# Shaping a minibinder for a Streptococcus DUF3284 domain-containing protein

Target sequence: MEVSERFAGCASNVYQTLLDLFKQDYQESTGKKIVDSQIRNGLHYQKKFGKRNENSVRVTVGEMISNHQYSVAISSNRGVQWLTYLCEDTGINEVRITYLEEYLPEGKLNGWNYKFMLPFMKKNLEKRMRLQIRKLAEFAKNKEVQ

Starting binder, 71 residues: MKEELSRLAELLLKIFYGPNGDDEDIEEAEYLFDKIVSSFRKNGGDKEDIRNALSYAIDEAMEKEPFYRFI

The target site combines strands bearing Phe49, Ile74, Gln81 and Tyr103, a loop carrying Leu109 and Trp112, and helical surfaces where Phe116 and Phe120 lead on to Lys123, Lys127 and Arg128. All structures and binding effects here are computed; none are measured.

Each round changes the parent, the best binder so far, and only a better-ranked variant replaces it. The starting binder has no reliable placement on the target, so its contacts are unknown.

## The binder's loops and neighbouring helices

Problem 1. What does Ile71→Asp do at the binder's tail?

Solution. It ranks worse and remains unplaced. The tail may prefer a nonpolar residue, though no contacts confirm this.

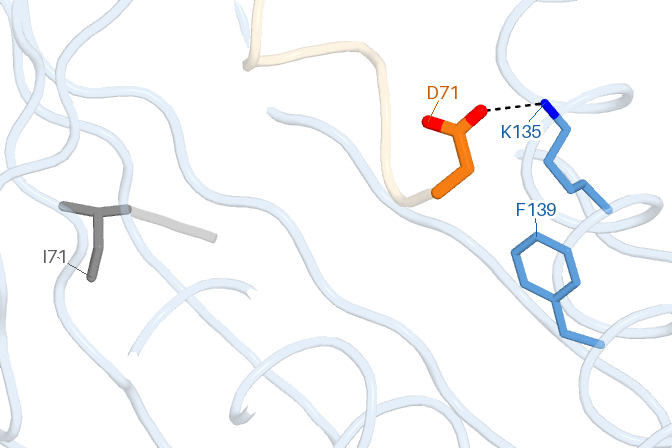
Ile71→Asp near target Lys135 and Phe139, with the old binder laid onto the new pose (old side chain gray, new orange, target blue). Dashes in these pictures mark polar contacts in a single prediction; the text follows the consensus of the predictions, so the two can differ.

Problem 2. How does Phe16→Gln + Phe33→Ser + Pro66→Asp fare, across helix 1, helix 2 and the tail?

Solution. The ranking holds steady. Neither design docks convincingly, so this says little about the lost rings.

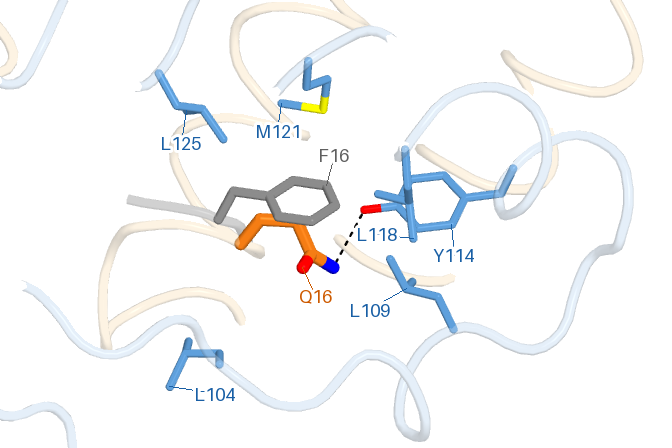
Phe16→Gln near target Leu109, Tyr114, Leu118 and Met121.

Problem 3. What follows from Asn20→Ser, in the loop after helix 1?

Solution. Predicted binding is about the same. Ser20 rests against target Phe49, without evident benefit.

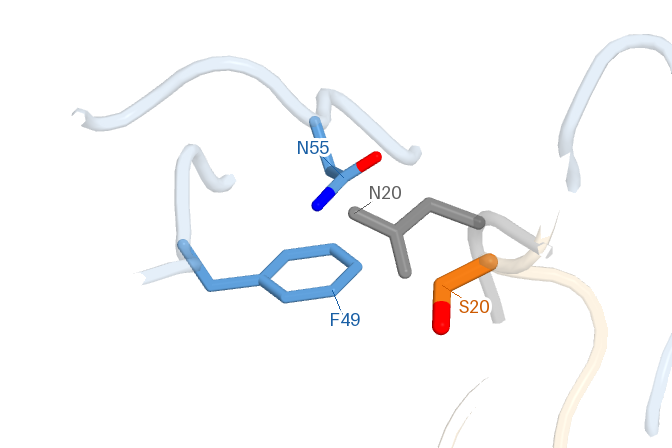
Asn20→Ser with target Phe49 and Asn55.

Problem 4. What about Pro19→Leu + Ile26→Gln, in that loop and helix 2?

Solution. The variant ranks level with the parent. Leu19 meets target Ile74, Gln81 and Tyr103, and Gln26 meets target Leu109 and Asn113, so contact alone need not bring a gain.

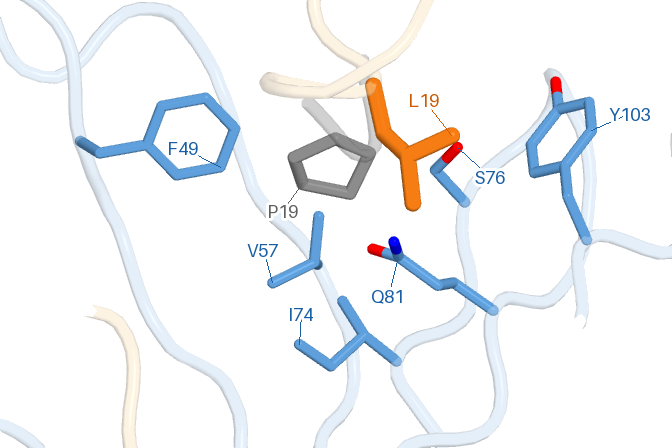
Pro19→Leu near target Ile74, Gln81 and Tyr103.

Problem 5. How does Ser55→Ile + Tyr68→Gln, in helix 3 and the tail, compare?

Solution. It performs similarly in silico. Ile55 makes a nonpolar contact with target Phe120, while Gln68 finds no lasting partner.

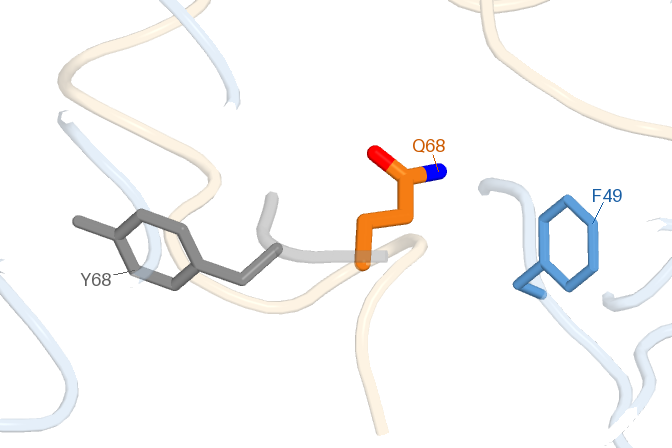
Tyr68→Gln near target Phe49, with the old binder laid onto the new pose.

Problem 6. What comes of Asp23→Leu + Asp59→Lys + Pro66→Ala, in helix 2, helix 3 and the tail?

Solution. The changes are predicted to diminish binding. No dependable pose explains why, but losing two acids may suit this lysine- and arginine-rich site poorly.

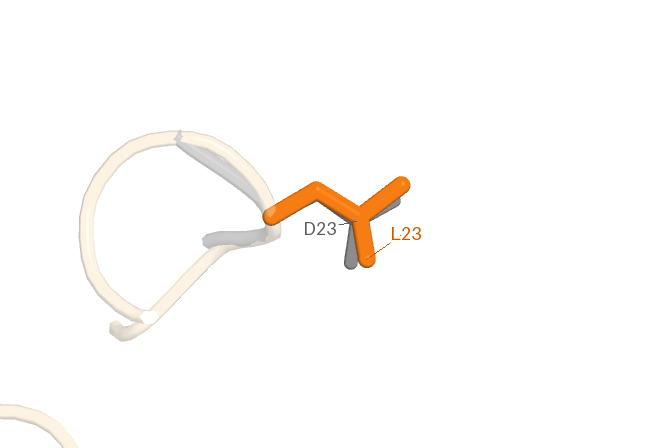
Asp23→Leu, with the old binder laid onto the new pose and no target residue close enough to draw.

Problem 7. What does Tyr17→Asp + Asn20→Glu do where helix 1 meets the loop?

Solution. The ranking hardly moves, and the added acids leave placement uncertain.

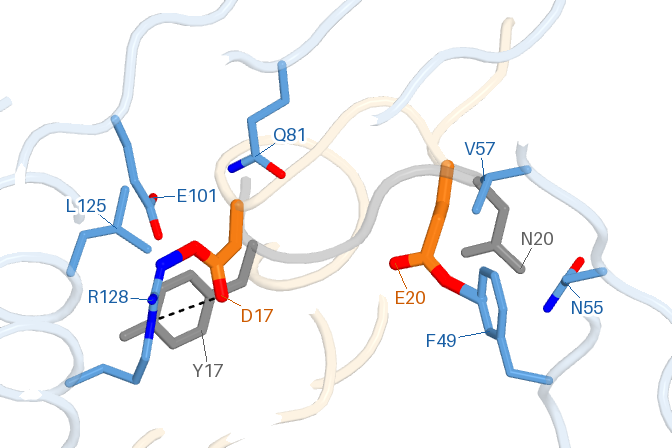
Tyr17→Asp + Asn20→Glu near target Phe49, Gln81 and Arg128.

Problem 8. How does Gly21→Gln + Asp23→Glu fare where the loop enters helix 2?

Solution. It roughly matches the parent. Gln21 touches target Arg78 and Leu109 and hydrogen-bonds with target Asn77, Glu106 and Lys108, while Glu23 has no consistent partner. Such bonds may merely replace those with water.

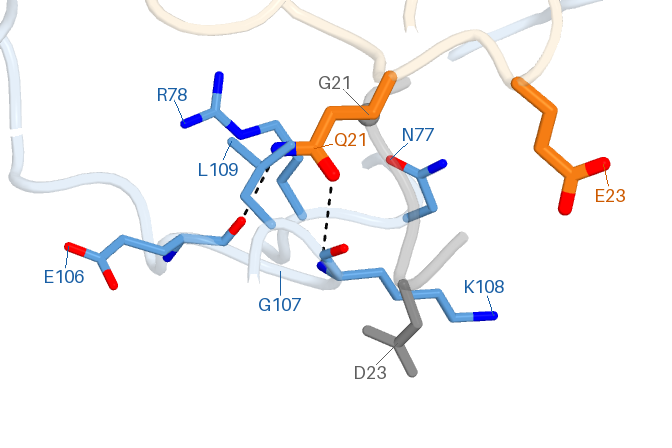
Gly21→Gln + Asp23→Glu near target Asn77, Arg78, Glu106 and Lys108.

Problem 9. What does Ile50→Val + Arg51→Ser + Leu54→Phe do to helix 3?

Solution. Predicted binding stays level, with no trustworthy pose to interpret.

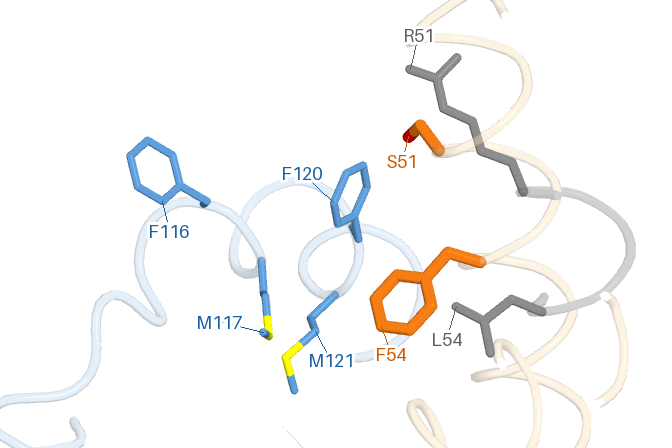
Arg51→Ser + Leu54→Phe near target Phe116, Met117, Phe120 and Met121.

## Binder helices 1 and 2

Problem 10. What follows from Leu13→Phe + Tyr17→Gly + Glu30→Lys, spanning these two helices?

Solution. The modelled interface improves, and this becomes the parent. Phe13 lies against target Leu125, the Gly17 backbone hydrogen-bonds to target Gln81, and Lys30 leans on target Trp112. Glycine may let helix 1 approach while the others supply packing, but their shares are unresolved.

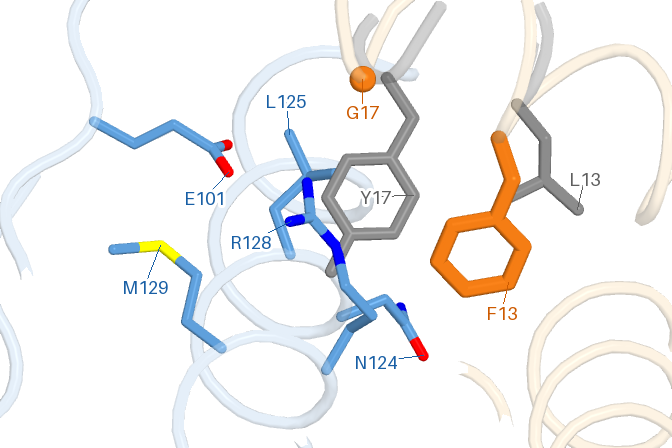
Leu13→Phe + Tyr17→Gly near target Asn124, Leu125 and Arg128.

Problem 11. Binder Lys30 contacts target Trp112. What does Lys30→Asn do?

Solution. The variant underperforms in silico and loses its defined placement. Lysine's long, positively tipped chain probably suits the tryptophan ring better than short asparagine or the original, negative glutamate.

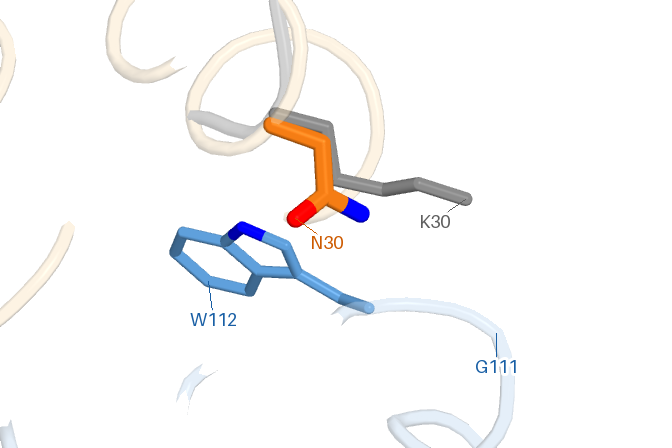
Lys30→Asn near target Gly111 and Trp112, with the variant laid onto the parent's pose.

Problem 12. Binder Phe13 touches target Leu125, and binder Phe33 meets target Trp112, Phe116 and Met117. Binder Pro19 sits on target Ile74, Gln81 and Tyr103, its backbone bonding to Ser76. How does Phe13→Leu + Pro19→Val + Phe33→Ile fare?

Solution. The modelled interface deteriorates, and docking becomes uncertain. Smaller nonpolar surfaces or a looser loop could be responsible.

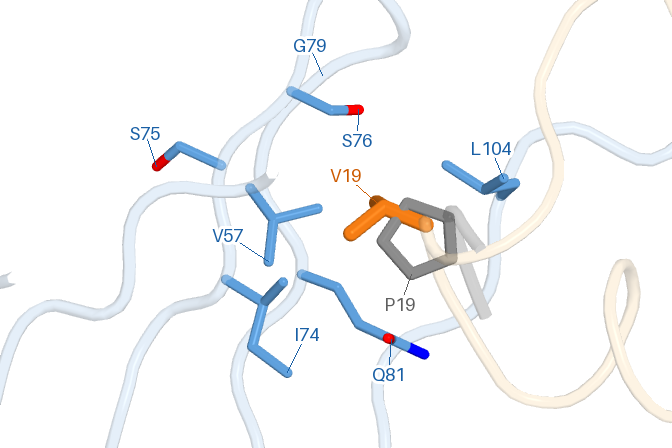
Pro19→Val near target Ile74, Ser76 and Gln81.

## Binder helix 3 and the tail

Problem 13. Binder Arg51 lies against target Phe116 and hydrogen-bonds to its backbone, while binder Ser55 touches target Phe120. What comes of Arg51→Phe + Ser55→Asp?

Solution. The pair is predicted to boost binding and is carried forward. Phe51 meets target Phe116 and Phe120. Asp55 keeps the Phe120 contact, adding a salt bridge to target Lys123 and a hydrogen bond to target Asn124. Elsewhere, binder Phe13 reaches target Arg128, and the binder's Asp23 backbone bonds to target Asn110. Matching ring to rings and acid to base plausibly helps, though neither change is tested alone.

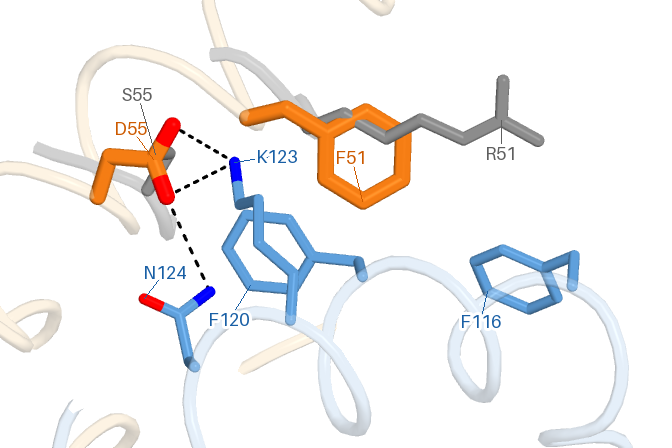
Arg51→Phe + Ser55→Asp with target Phe116, Phe120, Lys123 and Asn124.

Problem 14. Binder Arg69 grazes target Lys47, and binder Ile71 brushes target residues including Asp25, Tyr45 and Tyr70. How does Arg69→Gln + Ile71→Val compare?

Solution. It ranks about the same, so the parent stays. Gln69 touches target Ile74 and Leu83 and hydrogen-bonds to target Gln81, Tyr85 and Gln132, while Val71 meets target Phe22 and Asp25. These contacts do not explain the absence of a gain.

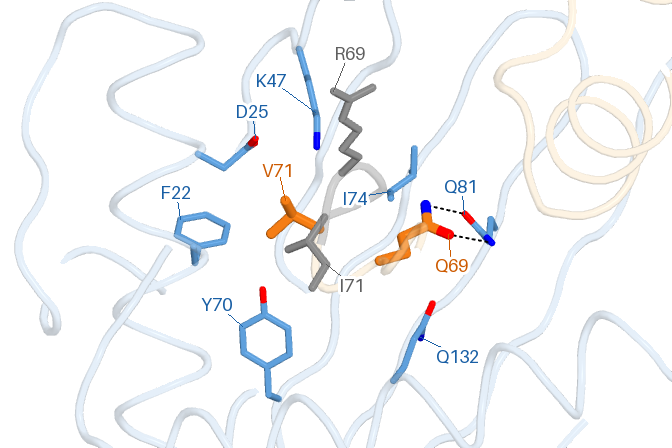
Arg69→Gln + Ile71→Val near target Phe22, Asp25, Gln81 and Gln132.

Problem 15. With binder Ile71 still only skimming the target, what does Ile71→Val do alone?

Solution. Predicted binding is essentially unchanged, and isoleucine stays. Val71 again meets target Phe22 and Asp25. Either branched nonpolar residue seems acceptable, unlike aspartate in round 1.

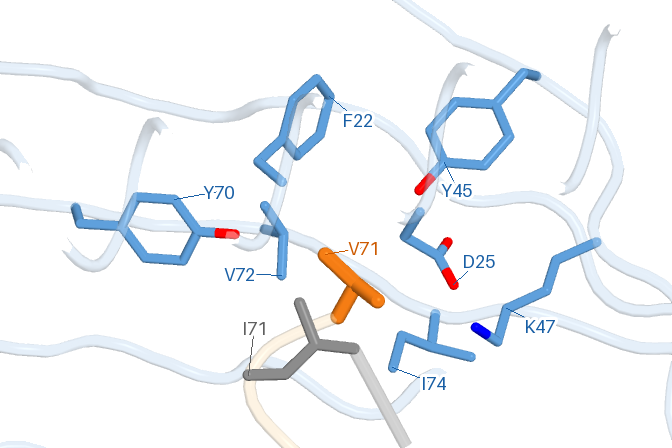
Ile71→Val near target Phe22, Asp25 and Tyr70.

## The target helix around Asn124

Problem 16. Binder Ile58, in helix 3, presses on target Phe120 and Asn124. What follows from Ile58→Ala?

Solution. The variant outperforms the parent in silico and replaces it. Ala58 retains only the Asn124 contact. Binder Met62 now reaches target Leu131 and the binder's Gly17 backbone bonds to target Arg128, although binder Asp23 loses its bond to target Asn110. The smaller side chain probably lets the helices settle together more comfortably.

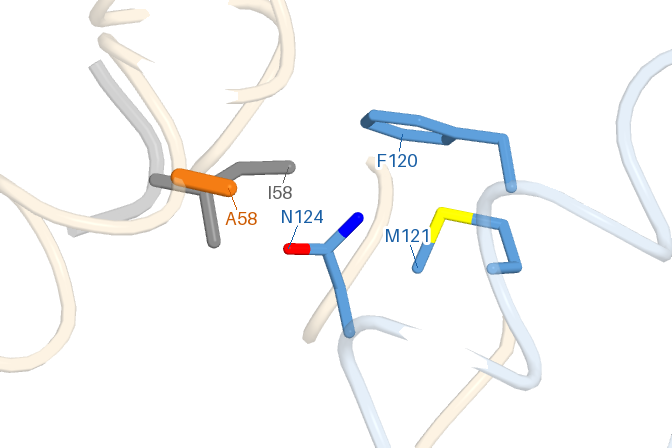
Ile58→Ala with target Phe120, Met121 and Asn124.

Problem 17. Binder Phe13 nestles among target Met121, Asn124, Leu125 and Arg128, and binder Leu54 touches target Phe120. What does Phe13→Tyr + Leu54→Gly do?

Solution. It ranks far worse, with no reliable placement. Tyrosine's hydroxyl may be hard to bury, while glycine removes a packing side chain and can destabilize a helix. Either or both could account for the drop.

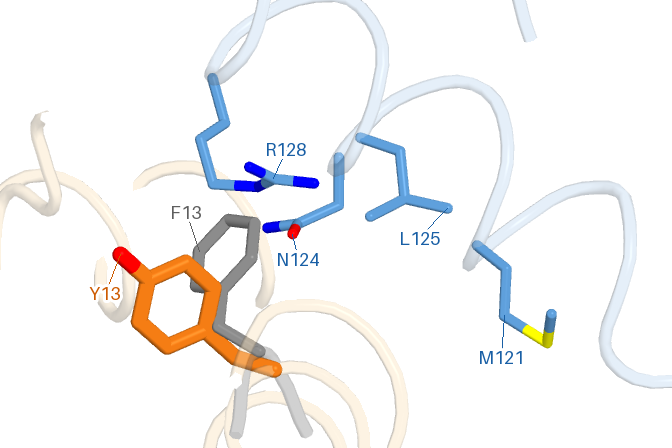
Phe13→Tyr with target Met121, Asn124, Leu125 and Arg128.

Problem 18. Binder Asp22, in the loop, has no regular partner, while binder Met62 lies along target Lys127, Arg128 and Leu131. How does Asp22→Thr + Met62→Leu fare?

Solution. It ranks better and becomes the parent. Leu62 keeps the same partners, and Thr22 only brushes target Asn55 and Arg78. Less flexible leucine may fit more neatly, but the contacts do not establish which change helps.

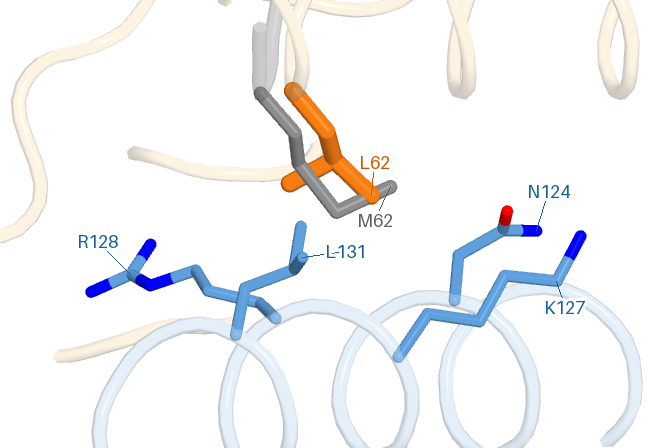
Met62→Leu near target Lys127, Arg128 and Leu131.

## The whole interface

The round 18 design is the best overall, ranking far better than the start, with a confidently predicted interface. It carries Leu13→Phe + Tyr17→Gly + Asp22→Thr + Glu30→Lys + Arg51→Phe + Ser55→Asp + Ile58→Ala + Met62→Leu.

Final binder: MKEELSRLAELLFKIFGGPNGTDEDIEEAKYLFDKIVSSFRKNGGDKEDIFNALDYAADEALEKEPFYRFI

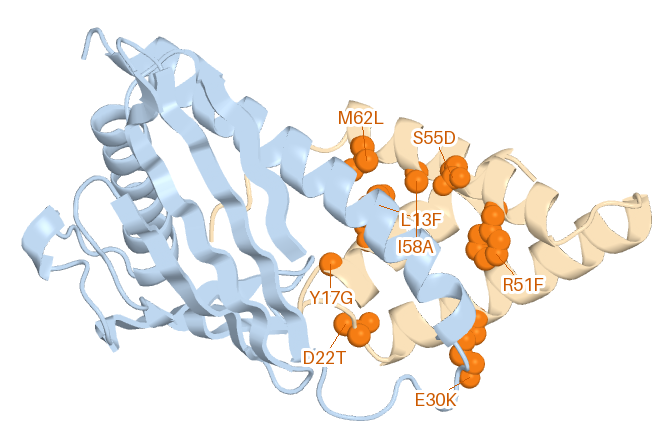
The final complex, with the target pale blue, the binder pale orange and side chains that differ from the start as orange spheres.

The predictions favor a nonpolar binder face against the target stretch from Trp112 to Leu131: phenylalanines at 13, 33 and 51 and leucines at 54 and 62, although the evidence for these comes from grouped changes. Single changes support long, positive Lys30 beside target Trp112 and small Ala58 opposite target Asn124.

Around that face, the favored design pairs binder Asp23, Asp55 and Asp59 with target Arg78, Lys123 and Lys127, respectively. Binder Gly17 and Pro19 fit against the target strands, and the tail's untested Phe70 sits among target Leu18, Leu21, Leu136 and Phe139.

The predictions discourage asparagine at binder position 30, isoleucine's bulk at 58 and aspartate at 71. They also count against replacing both acids at 23 and 59 along with Pro66, swapping out Phe13, Pro19 and Phe33 together and, most strongly, combining tyrosine at 13 with glycine at 54.